A minibinder for dihydroneopterin aldolase

A histidine, with a ring that can both pack and hydrogen-bond, stands out on a helix of the target, 7,8-dihydroneopterin aldolase from a Verrucomicrobiales bacterium. That helix and the neighbouring strand and loops form the site for an 87-residue minibinder. Every structure and outcome here comes from prediction, with no binding measured.

Target: MEPAYKYIMMNDRIVIREMEIQCSIGVPEEERAEPQALRVTIEMDVDTAPSAKTDSIEQTVDYFLVYQRVHALSAARPRKLIETLAEEISQMVLGEFQVKTVSVQIDKFILPNTRAVSVEIQRRQN

Starting binder: GGGRTSAQDDELIRLFMAAAMANFKDALSPELQRLIEELLANPEVRLTREDVRRLIRLVEEAIENAKNKTFFEVFLEALEQALRRMQ

The predicted pose of the binder on its target:
């Protein structure tokens, strides 16, 4: 049995989980000289009931296009901070994909004996 | 139009072209570099079917030369998608 409060708080999500991208990134100039691999997870709050009922892509988020745009955006220019890239991805998703809430996690693999250094952000329309 | 990319496909392809020149130039043939420079110089004119076909051929060559093929594989996906939509 699902409690009524869970239904009120719940937003469906489409998630692109742990996509590998290439980005020229890092505070030292030498680190930015060549692209390095980062891992990106994007969670997009979207009501999936309409598209599930109609079986229609026009009523949901085109996650394939999101994936393509993230690859292109990430590779387009050097950046110093992973926070900057996360902000850019979030603003692109909000601005182009009719998503009201997006969460972005970026993992960077620069510390020895460490799984990742990560930034995690959430942004909303308005 | 069937003879030119949609606005959405055009914008995506142009983002990939700019990224290729900025970060993956070592894998680009001189012919591909020149084509990208011409196309980026004319942002107000959407790519033709012929432009997309030329890009496909040259990006396929870049995949063979690239150390990291993923960027070019996604770029190729975008080009092939655009070409299908123009038919």
């Amino acid at each position: 049995m699902e409690p009524a409060y869970k239904y009120i708080m719940m937003n469906d999500r489409i998630v692109i989980r742990e996509m590998e991208i290439q980005c020229s990134i890092g505070v030292p100039e030498e680190e930015r000289a060549e692209p390095q691999a980062l891992r990106v997870t994007i969670e997009m709050d979207v009501d999936t009931a309409p598209s599930a009922k109609t079986d229609s892509i026009e009523q949901t988020v085109d996650y394939f296009l999101v994936y393509q745009r993230v690859h292109a955006l990430s590779a387009a220019r050097p950046r110093k901070l992973i926070e900057t890239l996360a902000e850019e991805i979030s603003q692109m998703v909000l601005g182009e994909f009719q998503v009201k809430t997006v969460s972005v996690q970026i993992d960077k693999f620069i510390l020895p004996n460490t799984r990742a250094v990560s930034v995690e952000i959430q942004r909303r329309q308005n | 139009g069937g003879g030119r990319t949609s606005a959405q496909d055009d914008e995506l392809i142009r983002l990939f072209m700019a990224a290729a020149m900025a970060n993956f130039k070592d894998a680009l043939s001189p012919e591909l570099q020149r084509l990208i420079e011409e196309l980026l110089a004319n942002p107000e004119v959407r790519l033709t079917r012929e432009d997309v076909r030329r890009l496909i051929r040259l990006v396929e060559e870049a995949i063979e030369n690239a150390k990291n093929k993923t960027f070019f594989e996604v770029f190729l996906e975008a080009l092939e998608q655009a070409l299908r939509r123009m038919q």

The binder meets the site mainly through helices 1 and 4. Each trial makes replacements in the incumbent, the best design so far, and is compared with it.

Trial 1. Problem: What follows from changing Leu15 to Tyr in binder helix 1? Solution: Predicted affinity is lower. Leucine only grazes the target's Arg69 and Ala72, and the tyrosine variant has no reliable placement on the target, so the contacts leave the loss unexplained.

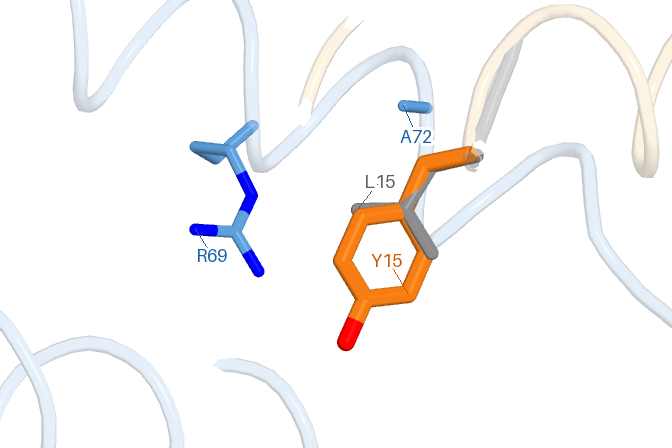
Leu15 to Tyr near the target's Arg69 and Ala72, with the old side chain gray, the new one orange and target residues blue. Only one of the repeated predictions is pictured each time, with dashes for its possible hydrogen bonds; a bond that most other predictions lack is treated as absent in the text.

Trial 2. Problem: How does the binder fare with Ala19 to Glu in helix 1 and Gln81 to Asn in helix 4? Solution: Predicted affinity is much lower. In the incumbent, Ala19 rests against the target's Ala75 and Ala76, and Gln81 against its Phe64. The variant's position is uncertain. A charge may suit the alanine patch poorly, but either replacement could contribute.

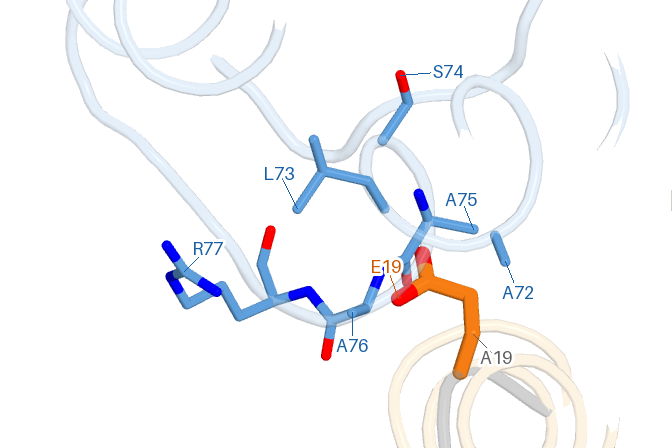
Ala19 to Glu, overlaid on the earlier design's pose, near the target's Ala72, Ala75 and Ala76.

Trial 3. Problem: What about Ala19 to Tyr with Gln81 to Lys? Solution: This pair gives much lower predicted affinity and no trustworthy complex. Tyrosine may be too large where alanine meets the target's Ala75 and Ala76, though the lysine, replacing a contact with the target's Phe64, confounds that reading.

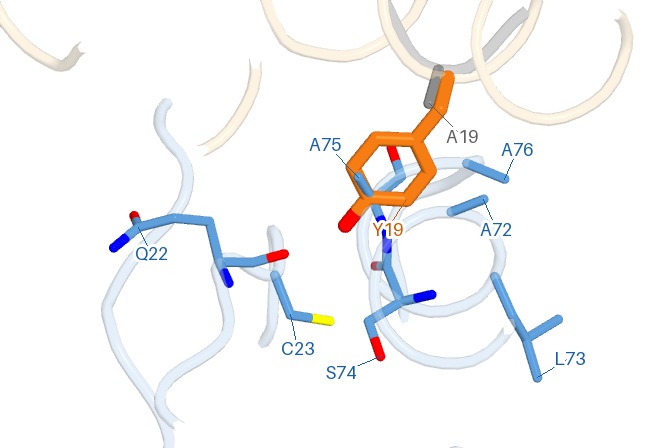
Ala19 to Tyr, overlaid on the earlier design's pose, near the target's Ala72, Ala75 and Ala76.

Trial 4. Problem: What is the effect of Leu15 to Phe with Gln81 to Glu? Solution: Predicted affinity comes out lower. The replacements put a ring where leucine brushes the target's Arg69 and Ala72, and a charge where glutamine meets its Phe64. Without a dependable pose, the cause stays open.

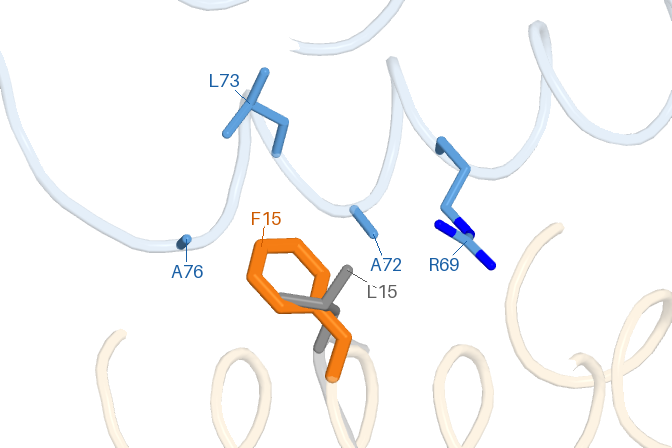
Leu15 to Phe beside the target's Arg69, Ala72, Leu73 and Ala76.

Trial 5. Problem: How do Ala19 to Leu and Asn23 to Gly, both in helix 1, work together? Solution: The variant has much lower predicted affinity and cannot be placed with confidence. Glycine removes the side chain that hydrogen-bonds to the backbone of the target's Ala75, while leucine may crowd that same residue and Ala76. Their effects cannot be separated.

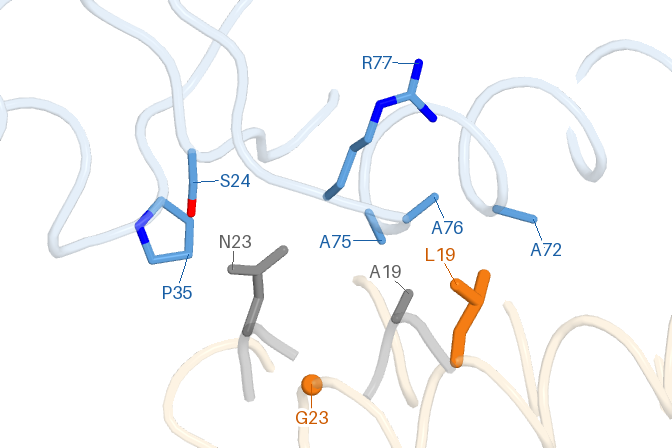
Ala19 to Leu and Asn23 to Gly near the target's Pro35, Ala75 and Ala76.

Trial 6. Problem: What does Glu11 to Trp do in helix 1? Solution: It leaves predicted affinity lower. Glutamate forms a salt bridge with the target's Arg69, while lying near the like charge of its Glu96. Tryptophan still lies against Arg69 but has neither charge interaction, and the binder's Gln81 gains a hydrogen bond to the target's Gln68. The bulky ring may fit this charged spot poorly.

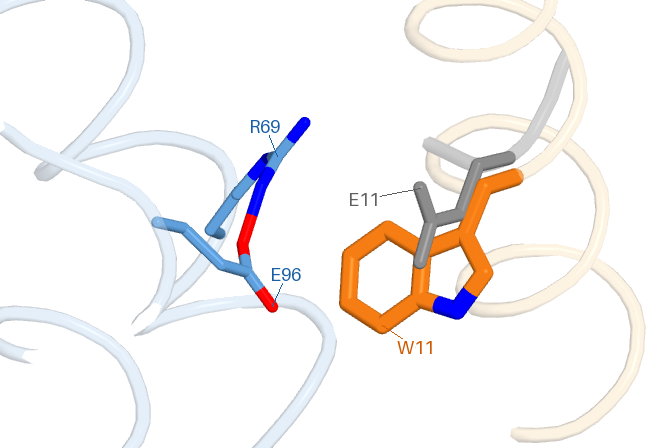
Glu11 to Trp with the target's Arg69 and Glu96.

Trial 7. Problem: What happens with Ala19 to Met alone? Solution: Predicted affinity is much lower, and no reliable pose emerges. This trial isolates position 19, where even a flexible, nonpolar chain fares badly. The likely reason, consistent with glutamate, tyrosine and leucine there, is that the binder helix lies too close to the target's Ala75 and Ala76 for a long side chain.

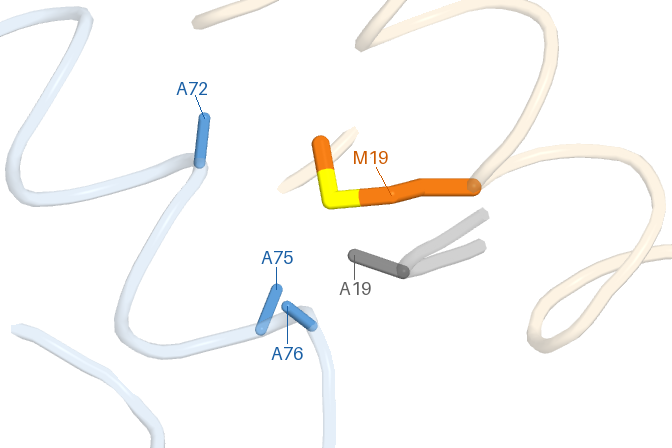
Ala19 to Met facing the target's Ala72, Ala75 and Ala76.

Trial 8. Problem: What comes of Phe16 to Val with Ala22 to Gly in helix 1? Solution: Much lower predicted affinity, with the binding geometry left in doubt. The binder's Phe16 covers the target's Gln68, His71 and Ala72, whereas its Ala22 only skims the target's Ala76. Valine offers less surface, and both new residues favor helices less, so either could matter.

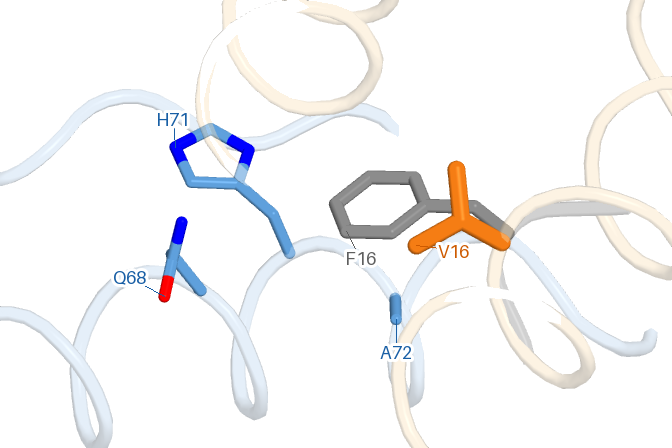
Phe16 to Val beside the target's Gln68, His71 and Ala72.

Trial 9. Problem: How does Gln81 to Met compare in helix 4? Solution: Predicted affinity is about the same, and the incumbent stays. Methionine leans on the target's Phe64 as glutamine does. Their similar reach suggests that this contact does not depend on the amide.

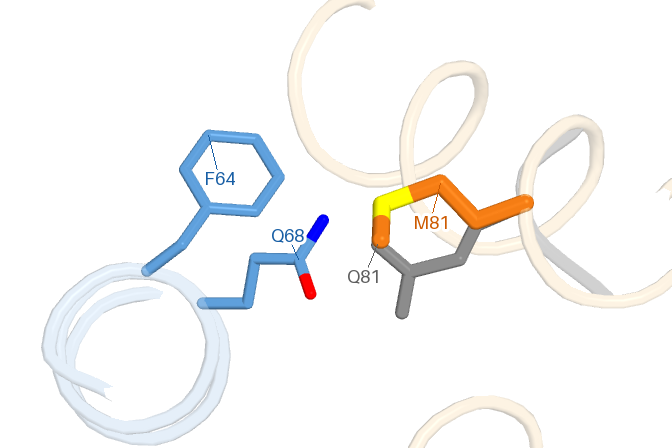
Gln81 to Met near the target's Phe64 and Gln68.

Trial 10. Problem: What results from Leu12 to Gln in helix 1? Solution: Predicted affinity is much lower, and the complex becomes uncertain. Leucine nestles against the target's Gln68 and Arg69. Although both have polar tips, their stems are hydrocarbon, which probably suits a nonpolar partner better than an amide.

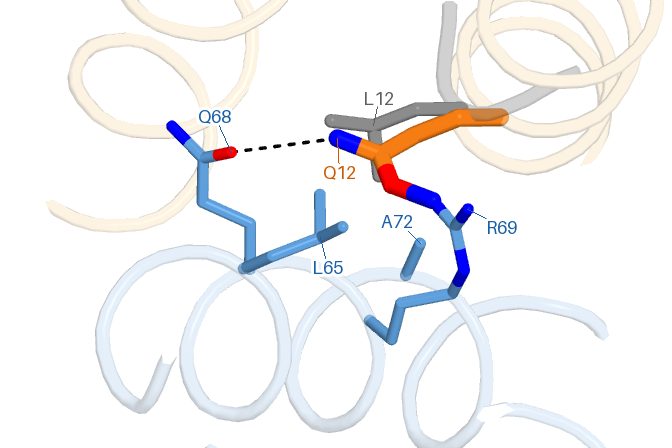
Leu12 to Gln among the target's Leu65, Gln68, Arg69 and Ala72.

Trial 11. Problem: How does Val74 to Glu fare in helix 4? Solution: The replacement gives lower predicted affinity and no dependable placement. Valine sits against the target's Tyr67, Gln68 and His71. A carboxylate tucked among them would plausibly lose water without adequate compensation.

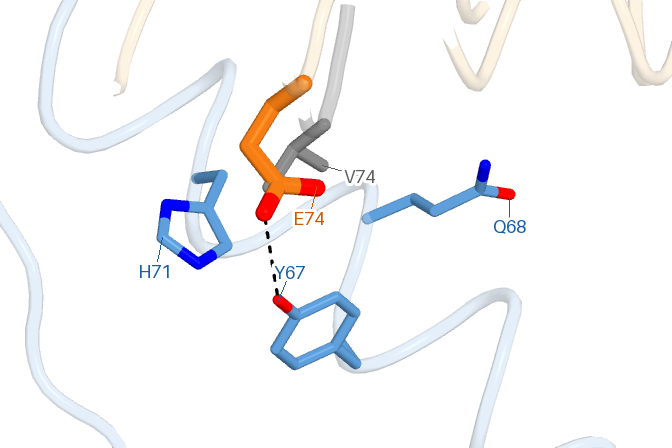
Val74 to Glu facing the target's Tyr67, Gln68 and His71.

Trial 12. Problem: What do Phe16 to Ser in helix 1 and Glu77 to Ile in helix 4 do together? Solution: Predicted affinity is lower. Serine gives up the ring's contacts with the target's Gln68 and His71 and hardly reaches its Ala72. Isoleucine settles on the target's Phe64, which glutamate only brushes. The binder's Leu15 also gains the target's Leu73, and its Gln81 hydrogen-bonds to the target's Gln68. The lost aromatic surface may outweigh these gains, though neither replacement is isolated.

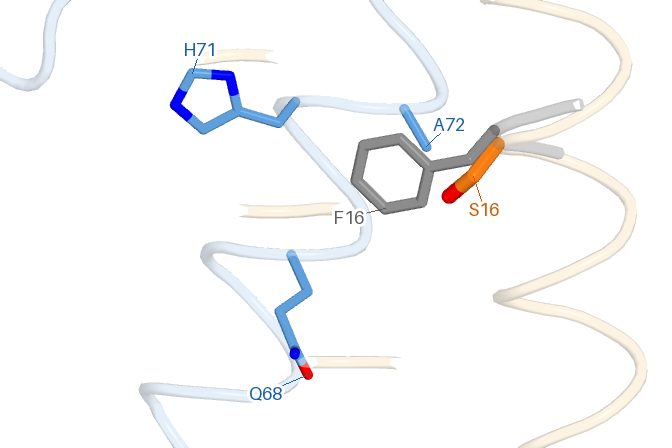
Phe16 to Ser beside the target's Gln68, His71 and Ala72.

Trial 13. Problem: What follows from Leu15 to Trp in helix 1 with Phe71 to Leu in helix 4? Solution: Predicted affinity is essentially unchanged, so neither is kept. Tryptophan spreads over the target's Arg69, Ala72, Leu73 and Met92, well beyond leucine's light touch, and the binder's Leu71 maintains contact with the target's Ala75. Bulk alone therefore seems not to explain the earlier losses at position 15, and extra contact need not bring a gain.

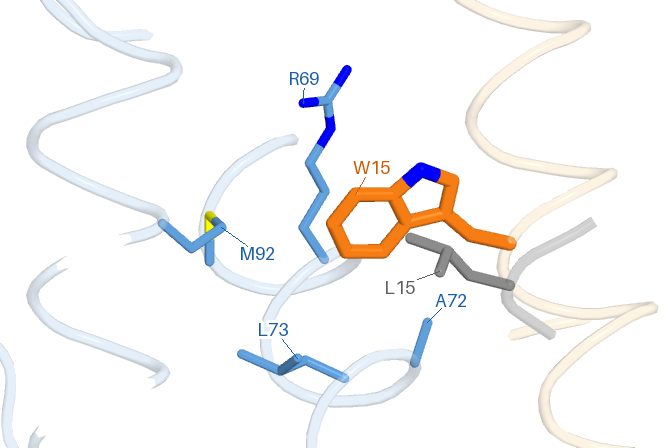
Leu15 to Trp with the target's Arg69, Ala72, Leu73 and Met92.

Trial 14. Problem: What is the effect of Val74 to Asn? Solution: Here predicted affinity is lower and the pose unreliable. Asparagine is uncharged and close to valine in size. Taken with the glutamate result, this suggests that the patch formed by the target's Tyr67, Gln68 and His71 prefers a nonpolar side chain.

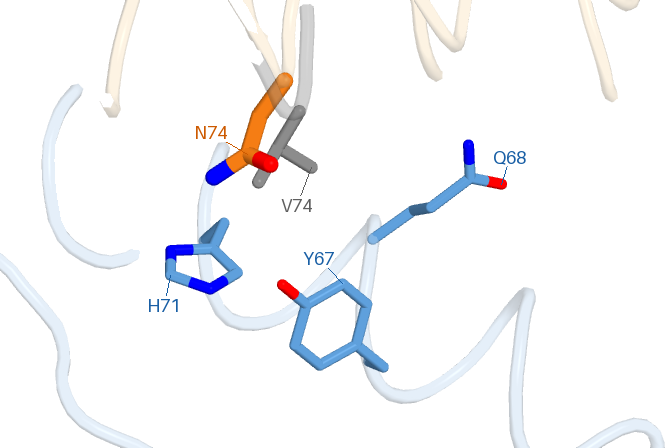
Val74 to Asn facing the target's Tyr67, Gln68 and His71.

Trial 15. Problem: How does the binder fare with Glu11 to Asp and Phe71 to Leu? Solution: Predicted affinity is higher, and both replacements enter the incumbent. The shorter aspartate only grazes the target's Arg69, giving up the salt bridge but also the close approach to its Glu96. The binder's Leu71 still meets the target's Ala75. Reduced repulsion may help, but this trial cannot credit either replacement alone.

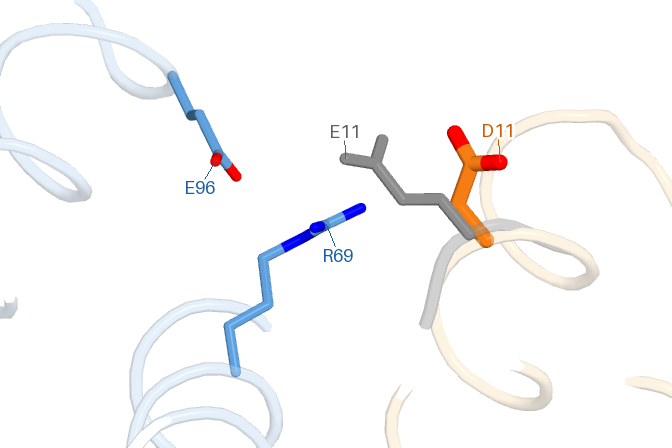
Glu11 to Asp with the target's Arg69 and Glu96.

Trial 16. Problem: What about Val74 to Ala with Glu77 to Leu in helix 4? Solution: Against the new incumbent, predicted affinity is much lower, with no credible pose. Alanine may be too small to fill valine's place against the target's Tyr67, Gln68 and His71. Leucine, replacing a glutamate that only skirts the target's Phe64, Tyr67 and Gln68, could also contribute.

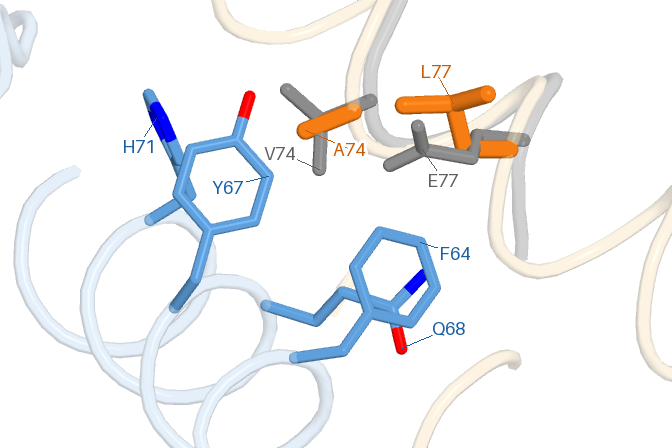
Val74 to Ala and Glu77 to Leu near the target's Phe64, Tyr67, Gln68 and His71.

Trial 17. Problem: What does Asn23 to Leu do in helix 1? Solution: It gives higher predicted affinity and joins the incumbent. Leucine trades the hydrogen bond to the backbone of the target's Ala75 for packing against the target's Gln22, Cys23, Ser24, Pro35 and Ala75. The binder's Ala19 gains the target's Ala72 and its Ala22 settles on Ala76, while its Phe24 loses Ala75. Filling the space between the target's helix, strand and loops appears to be worth more than the hydrogen bond.

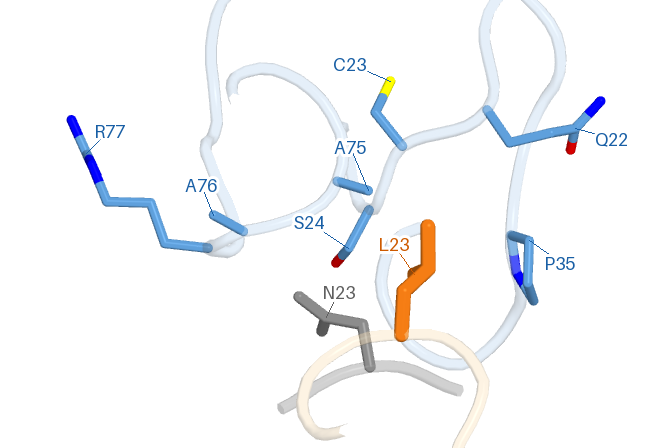
Asn23 to Leu among the target's Gln22, Cys23, Ser24, Pro35 and Ala75.

Trial 18. Problem: What happens when position 71 reverts, Leu71 to Phe? Solution: Predicted affinity stays about level, and leucine is retained. Phenylalanine keeps the target's Ala75 but loses its His71, while the binder's Glu77 gains the target's Phe64. Either side chain seems to serve, hinting that Asp11 matters more in trial 15, although the background now differs.

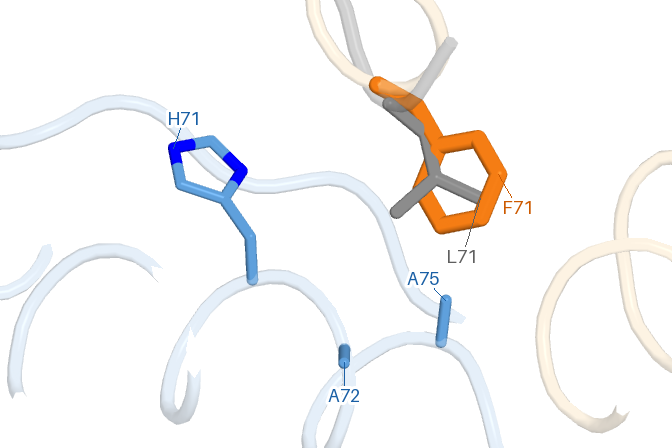
Leu71 to Phe near the target's His71, Ala72 and Ala75.

The best design overall comes from trial 17 and carries Glu11 to Asp, Asn23 to Leu and Phe71 to Leu. Its predicted affinity is much higher than the starting binder's, and its interface is modelled with confidence.

Final binder: GGGRTSAQDDDLIRLFMAAAMALFKDALSPELQRLIEELLANPEVRLTREDVRRLIRLVEEAIENAKNKTLFEVFLEALEQALRRMQ

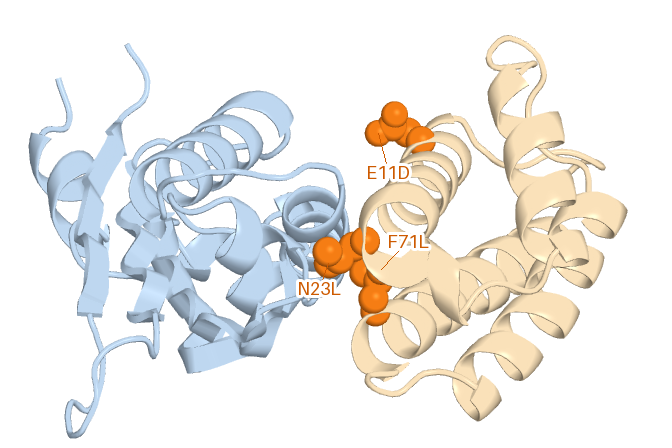
The whole final complex, with the target pale blue, the binder pale orange and side chains that differ from the start as orange spheres.

The predictions favor closely fitted, nonpolar packing along the target's helix. On binder helix 1, that means Leu12 against the target's Gln68 and Arg69, Phe16 over its Gln68, His71 and Ala72, a small Ala19 against its Ala75 and Ala76, and Leu23 reaching its strand and Pro35. On binder helix 4, they favor Val74 against the target's Tyr67, Gln68 and His71, with leucine or phenylalanine at 71 and glutamine or methionine at 81. At binder position 11, the short aspartate belongs to the best design, and a salt bridge appears dispensable.

The predictions disfavor long side chains at binder position 19, polar ones at 12 and 74, tryptophan at 11 and tyrosine at 15. Shrinking the binder's Phe16 or Val74 also looks unfavorable, though that evidence comes only from paired replacements.